# Mutations in a nanobody designed against a KTSC domain-containing protein

The target was a KTSC domain-containing protein.

Target sequence: MALDPIDSDALDGASYDPRTRTLTVSFESGGVYEYYEVDPELVELLERSQPHPWSVVGEDVRAHRFRRIG

Starting nanobody, numbered sequentially along the chain: QVQLQESGGGLVQPGGSLRLSCAASGFTLSSSAMSWVRQAPGEGREWVSSILKYRGGTWYADSVKGRFTIARDNVKNTLYLLMDSLKSDDTAVYYCAKPFPGTGPDPEYYWGQGTQVTVSS

Modelled complex:
């Protein structure tokens, strides 16, 4: 499920699947990453932390298991 | 400057318990996400558990859920991993890790030197 448009100089966009609890992040600099077992409350924080969501949640998101997919 | 120093590892029998410590300096532990990561001989690094800045949320790998507990002591600025019901598969060097601040896609981390946990049959 795609999130609302992201107003961030770090992120192109993000999407979250609550069934699998997987957050997918696309970076402006390139690269697409899946972060696993991410609680929806952290995704809600990301959404409401515009215009700089990655500076708010990035450390917490990166503390999850991940895989680069693009 | 950020420094992380692990301790508390050792040799333990299956079913035993250990508490690992990670003494942190150069930052306030509660203001950072923190992780425990382990590496067995000949294996890649495996993320074991994390504690988040946001609401102190915790995450555990399926292989350790119900057996391990991550905790932090903000007075001592120390992160803990409480390990119960240890198995031979838990044998590894255990590291604490702090993510770098940054906006890039690749995660970079400060790492400690590691502490060896050996669960012998």
């Amino acid at each position: 499920m795609a999130l609302d448009p992201i107003d961030s100089d770090a992120l192109d966009g993000a999407s979250y699947d609550p069934r699998t609890r997987t957050l997918t992040v696309s970076f402006e600099s390139g690269g697409v990453y899946e972060y696993y077992e991410v609680d929806p409350e952290l995704v809600e924080l990301l959404e409401r932390s515009q215009p700089h969501p990655w500076s708010v949640v990035g450390e917490d998101v990166r503390a999850h298991r991940f895989r680069r997919i693009g | 400057q950020v420094q992380l120093q692990e301790s508390g590892g050792g040799l333990v029998q299956p079913g035993g318990s250990l508490r690992l410590s990670c003494a942190a300096s150069g930052f306030t532990l509660s203001s950072s996400a923190m992780s425990w990561v382990r590496q067995a001989p000949g294996e890649g690094r495996e993320w074991v558990s994390s504690i988040l800045k946001y609401r102190g949320g915790t995450w555990y790998a399926d292989s350790v859920k119900g057996r391990f507990t991550i905790a932090r002591d903000n007075v001592k600025n120390t992160l803990y991993l409480l390990m119960d019901s240890l198995k031979s598969d838990d044998t590894a060097v255990y590291y604490c890790a702090k993510p770098f601040p940054g906006t890039g896609p690749d995660p970079e981390y400060y790492w400690g030197q590691g502490t060896q946990v050996t669960v012998s049959s």

All structures and effects on binding reported here were predicted by computation, and none was measured in a laboratory.

## Thr103Asp

Thr103, in the nanobody's CDR3, rested against target Ala10. Its mutation to aspartate was predicted to be tolerated, and the starting sequence remained the working design. Asp103 only grazed target Ala10, Phe27 and Trp54. A new backbone hydrogen bond from binder Pro105 to target Tyr35 may have offset the loss of CDR1 hydrogen bonds to target Glu59.

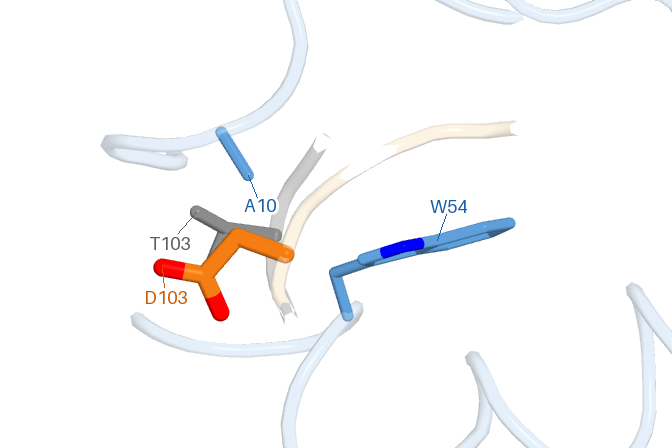
Thr103Asp, with the old side chain in gray, the new one in orange, and target Ala10 and Trp54 in blue. Here and below, any dashes link polar atoms that lie close in one sampled model; a bond that most other predictions lack is treated as absent in the text.

## Pro101Arg

CDR3 Pro101, in marginal contact with target Glu59, became arginine. Predicted affinity fell. The variant could not be placed reliably on the target, so its contacts were unknown, but proline's rigidity may have helped to shape the loop.

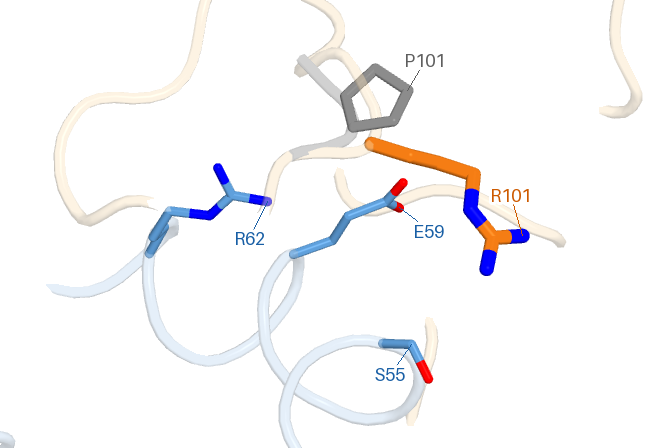
Pro101Arg with target Ser55, Glu59 and Arg62.

## Phe100Ala

Alanine replaced CDR3 Phe100, whose backbone hydrogen-bonded to target Arg62. Predicted binding was essentially unchanged, and the mutation was not adopted. Ala100 made no consistent contact, but the backbones of binder Gly102 and Thr103 bonded to target Arg62 and Trp54, respectively, while some contacts elsewhere lapsed. The aromatic ring appeared dispensable.

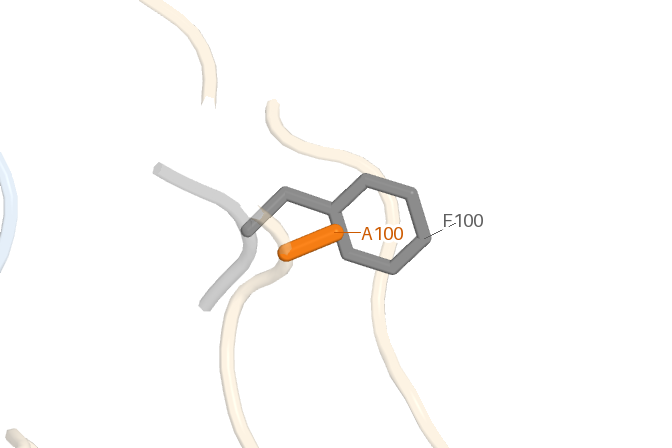
Phe100Ala, with no target residue near enough to be drawn.

## Ala33His, Ser35Ile and Phe100Arg

In CDR1, Ala33 lay against target Glu59 and Ser35 skimmed target Ala63. They became histidine and isoleucine, while Phe100, bonded to target Arg62, became arginine. The combination was predicted to be damaging, and no dependable binding geometry emerged. Larger CDR1 side chains might have crowded the target helix, although no mutation was isolated.

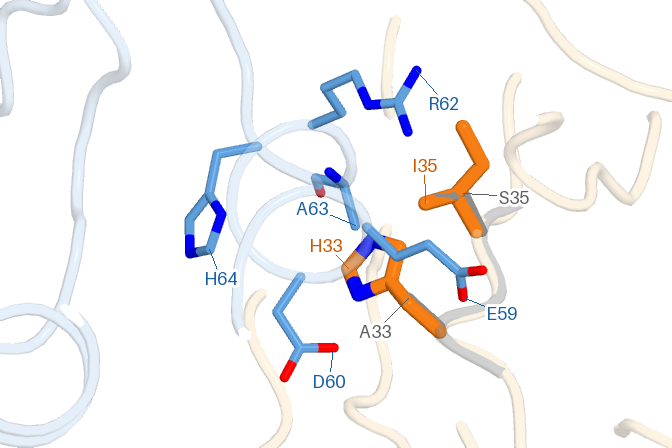
Ala33His and Ser35Ile, superimposed on the working design's pose, with target Glu59, Asp60, Arg62, Ala63 and His64.

## Arg55Lys, Pro99Ala and Glu108Asp

These mutations altered CDR2 Arg55, near the similarly charged target Arg48; CDR3 Pro99, which contacted target Glu59; and CDR3 Glu108, which had no regular partner. The variant was predicted to bind more weakly, and its placement was uncertain. Since both charges were conserved, lost proline rigidity or altered side-chain reach was a plausible cause.

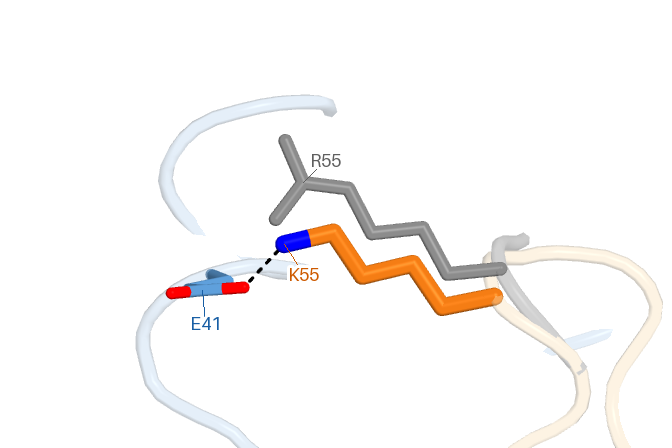
Arg55Lys with target Glu41.

## Phe100Trp

Phe100, which engaged target Arg62 through its backbone, was enlarged to tryptophan. Predicted affinity held level, and the working design was retained. Trp100 kept the same hydrogen bond and added nothing, again suggesting that this side chain mattered little.

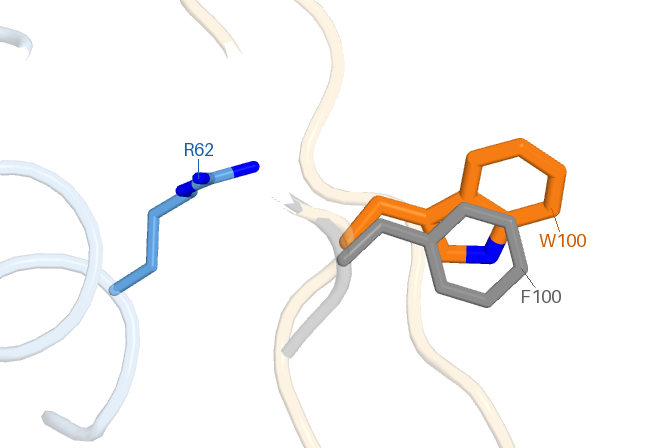
Phe100Trp with target Arg62.

## Lys53Arg, Arg55Lys and Glu108Gln

CDR2 Lys53 lay along target Glu59 and Asp60, with a backbone hydrogen bond to the latter. It became arginine, Arg55 near target Arg48 became lysine, and the unengaged Glu108 became glutamine. The modelled interface deteriorated. With no trustworthy arrangement of the chains, contacts could not explain the result.

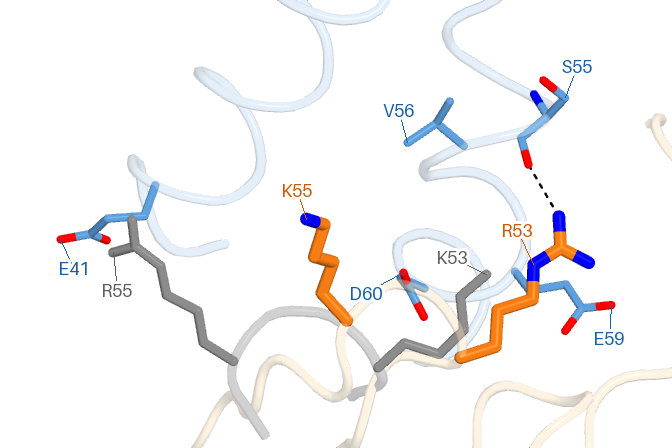
Lys53Arg and Arg55Lys with target Glu41, Glu59, Asp60 and nearby residues.

## Ser35Arg, Tyr54Arg and Thr103Pro

CDR2 Tyr54 nestled against target Glu41, Leu42 and Leu45 and hydrogen-bonded to target Arg48 and Asp60. Arginine replaced both it and Ser35, near target Ala63, while proline replaced Thr103, beside target Ala10. The mutations were predicted to weaken binding and left the complex poorly defined. A charge beside the target leucines may have been unfavorable, though either other mutation could have contributed.

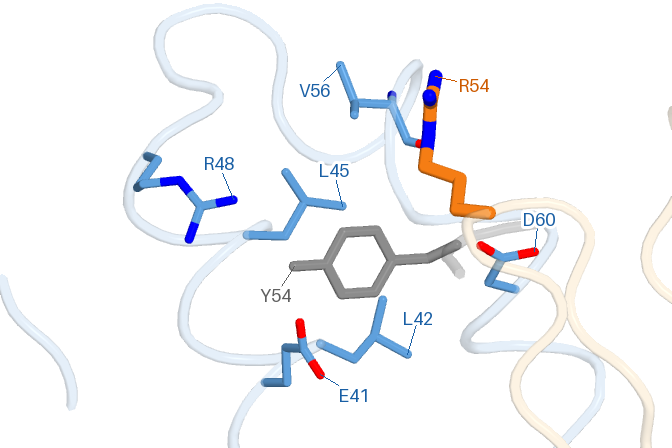
Tyr54Arg with target Glu41, Leu42, Leu45, Arg48, Val56 and Asp60.

## Leu52Val

CDR2 Leu52, seated against target Asp60 and His64, was shortened to valine. Predicted affinity dropped, and no convincing bound position was found. Valine, which branches closer to the backbone, probably could not fill the same space.

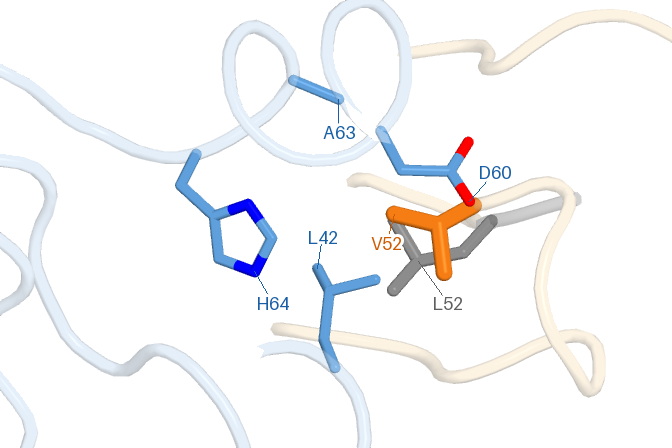
Leu52Val with target Leu42, Asp60, Ala63 and His64.

## Lys53Gly, Tyr54Phe and Phe100Val

This variant removed the Lys53 side chain from beside target Glu59 and Asp60, the Tyr54 hydroxyl from near target Arg48, and the ring of Phe100, whose backbone bonded to target Arg62. It was predicted to bind more weakly, with its contacts unresolved. Losing a positive charge beside acidic residues, or adding glycine's flexibility, was a possible but unisolated cause.

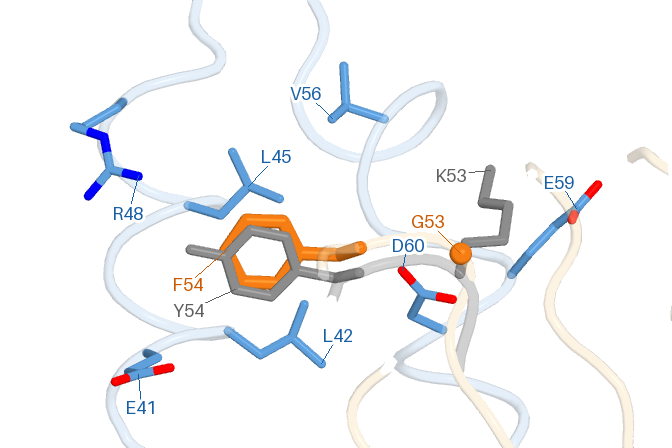
Tyr54Phe and Lys53Gly with target residues including Leu42, Leu45, Arg48, Glu59 and Asp60.

## Leu29Phe, Lys53Ser and Thr103Gly

CDR1 Leu29, which had no persistent target contact, became phenylalanine. Lys53, beside target Glu59 and Asp60, became serine, and Thr103, beside target Ala10, became glycine. The set was predicted to be damaging, and the nanobody's orientation was uncertain. Trimmed contact residues or a disturbed CDR1 might have been responsible.

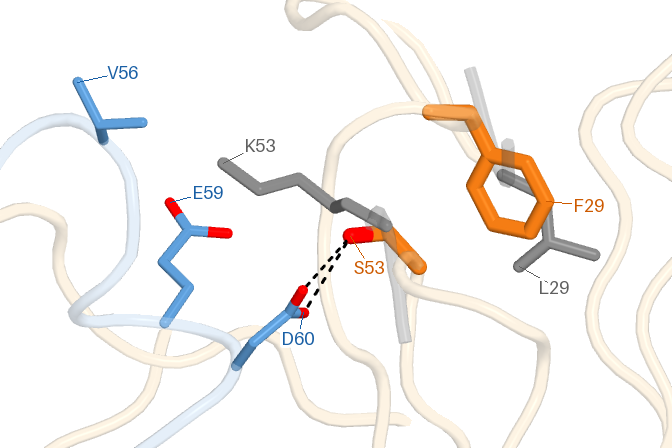
Lys53Ser and Leu29Phe with target Val56, Glu59 and Asp60.

## Pro105Ser

Serine replaced CDR3 Pro105, which sat against the target's strand residues Phe27 and Tyr33. Predicted affinity rose sharply, and this variant became the working design. Ser105 stayed against Phe27, hydrogen-bonded to target Ser29 and formed a backbone hydrogen bond with Tyr33. Binder Trp59 and Tyr109 also gained packing against target His64 and Arg62, respectively. Unlike proline, serine offers a hydroxyl and a backbone NH, which probably suited the polar groups around this aromatic patch.

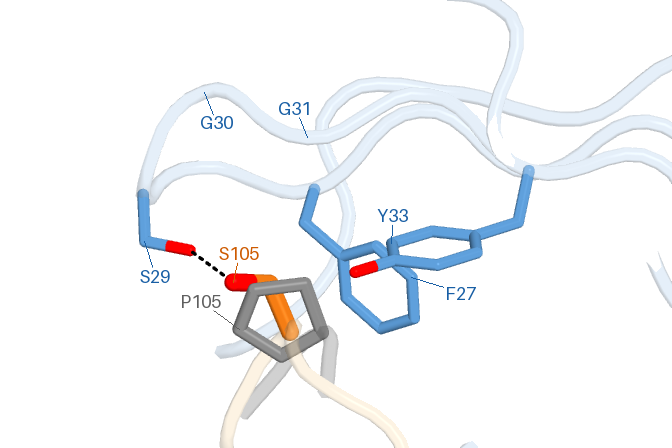
Pro105Ser with target Phe27, Ser29, Gly30, Gly31 and Tyr33.

## Lys53Gly, Tyr54Phe and Thr103Ser

In the new working design, the Lys53 backbone bonded to target Asp60, Tyr54 contacted target Glu41, Leu42 and Leu45, and Thr103 touched target Ala10 and Trp54. Mutating them to glycine, phenylalanine and serine was predicted to weaken binding. Gly53 and Phe54 preserved those contacts, but Ser103 only brushed the target. Despite gains elsewhere, binder Ser105 and Asp106 lost hydrogen bonds to target Ser29 and Tyr33, suggesting a less well seated CDR3.

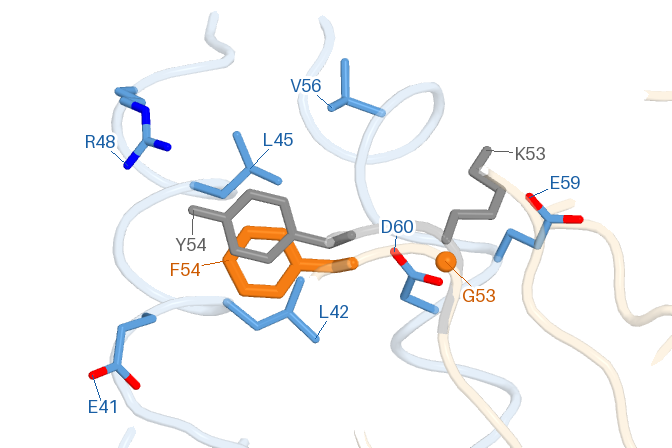
Tyr54Phe and Lys53Gly with target residues including Glu41, Leu42, Leu45 and Asp60.

## Phe100Ala, Thr103Asp and Asp106Pro

Within CDR3, Phe100 bonded through its backbone to target Arg62, Thr103 touched target Ala10 and Trp54, and Asp106 formed a hydrogen bond with target Tyr33 and a salt bridge with target Arg68. They became alanine, aspartate and proline. The variant was predicted to bind much more tightly and became the working design.

Ala100 kept the backbone bond. Asp103 lay against target Phe27, took over from Ser105 as the partner of target Ser29, and made a backbone hydrogen bond to Trp54. Pro106 scarcely reached Tyr33, but Ser105 gained packing and a hydrogen bond there, and the binder's Glu108 backbone bonded to Arg62. Phe100Ala and Thr103Asp had each been neutral in the starting design. Proline may have stiffened the loop in a shape that let Asp103 and Ser105 cooperate, but its effect was not isolated.

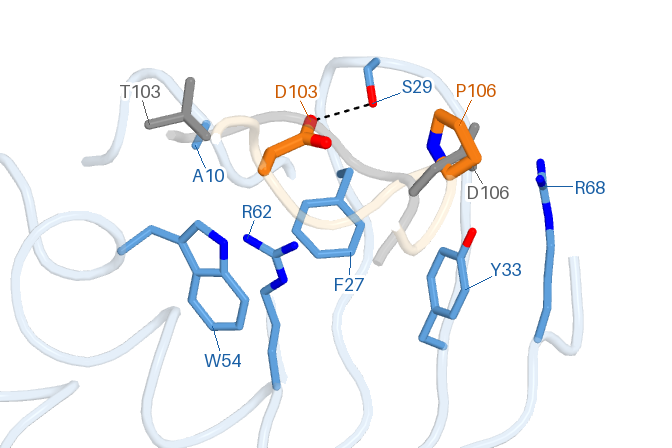
Thr103Asp and Asp106Pro with target Ala10, Phe27, Ser29, Tyr33, Trp54, Arg62 and Arg68.

## Leu52Met, Pro107Ala and Tyr109Phe

Leu52 contacted target Asp60 and His64. In CDR3, Pro107 met target Tyr33 and Phe66, while Tyr109 touched Phe66 and hydrogen-bonded to the target's Arg62 backbone. With methionine, alanine and phenylalanine in their places, the modelled interface deteriorated markedly. Met52 additionally reached target Ala63, but Ala107 made only glancing contacts, Phe109 lacked the hydrogen bond, and binder Tyr54 lost contact with target Leu42. Removal of the proline ring and tyrosine hydroxyl may have loosened CDR3, though methionine could also have disturbed CDR2.

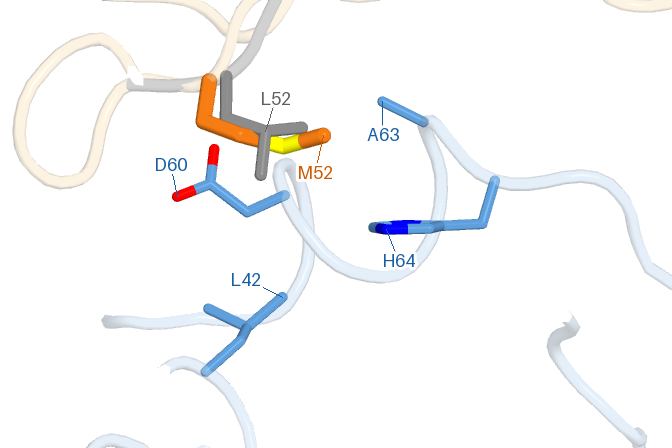
Leu52Met with target Leu42, Asp60, Ala63 and His64.

## Tyr54Phe

Tyr54, which hydrogen-bonded to target Arg48, was mutated alone to phenylalanine. This was predicted to be tolerated, but was not carried forward. Phe54 lost that bond while keeping contact with target Glu41, Leu42 and Leu45 and the backbone bond to target Asp60. The ring therefore seemed more important than the hydroxyl.

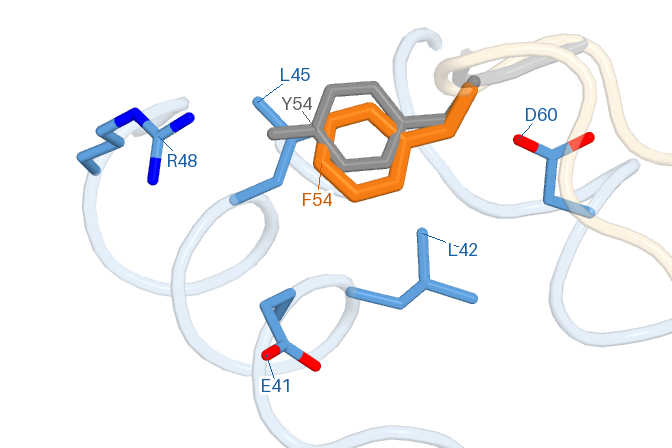
Tyr54Phe with target Glu41, Leu42, Leu45, Arg48 and Asp60.

## Final design: Phe100Ala, Thr103Asp, Pro105Ser and Asp106Pro

The best design carried these four CDR3 mutations. Its predicted affinity was far above that of the start, and its interface was modelled with moderate confidence.

Final sequence: QVQLQESGGGLVQPGGSLRLSCAASGFTLSSSAMSWVRQAPGEGREWVSSILKYRGGTWYADSVKGRFTIARDNVKNTLYLLMDSLKSDDTAVYYCAKPAPGDGSPPEYYWGQGTQVTVSS

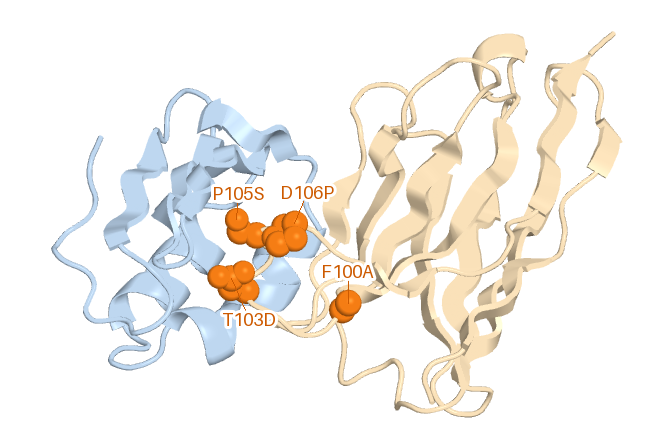
The final complex, with the target in pale blue, the binder in pale orange and the mutated side chains as orange spheres.

In the binder's CDR3, the predictions favored small polar residues, Asp103 and Ser105, facing target Phe27, Ser29 and Tyr33, in combination with Pro106. The salt bridge to target Arg68 was dispensable. Pro107 and Tyr109 covered target Phe66, and the loop's backbone hydrogen-bonded to target Arg62, with position 100 accepting either alanine or an aromatic residue.

In CDR2, they favored leucine at 52 against target Asp60 and His64, and an aromatic ring at 54 against target Leu42 and Leu45. Basic binder residues Lys53 and Arg55 formed salt bridges with target Glu59 and Glu41, respectively. Binder Ser32, Ser50 and Trp59, never varied, hydrogen-bonded to target Glu59, Ala63 and Glu37.

The predictions argued most directly against valine at binder position 52 and arginine at 101. On the less specific evidence of combined mutations, they also disfavored replacing Lys53, enlarging Ala33 or Ser35, placing arginine at 54, and removing the Pro107 ring and Tyr109 hydroxyl.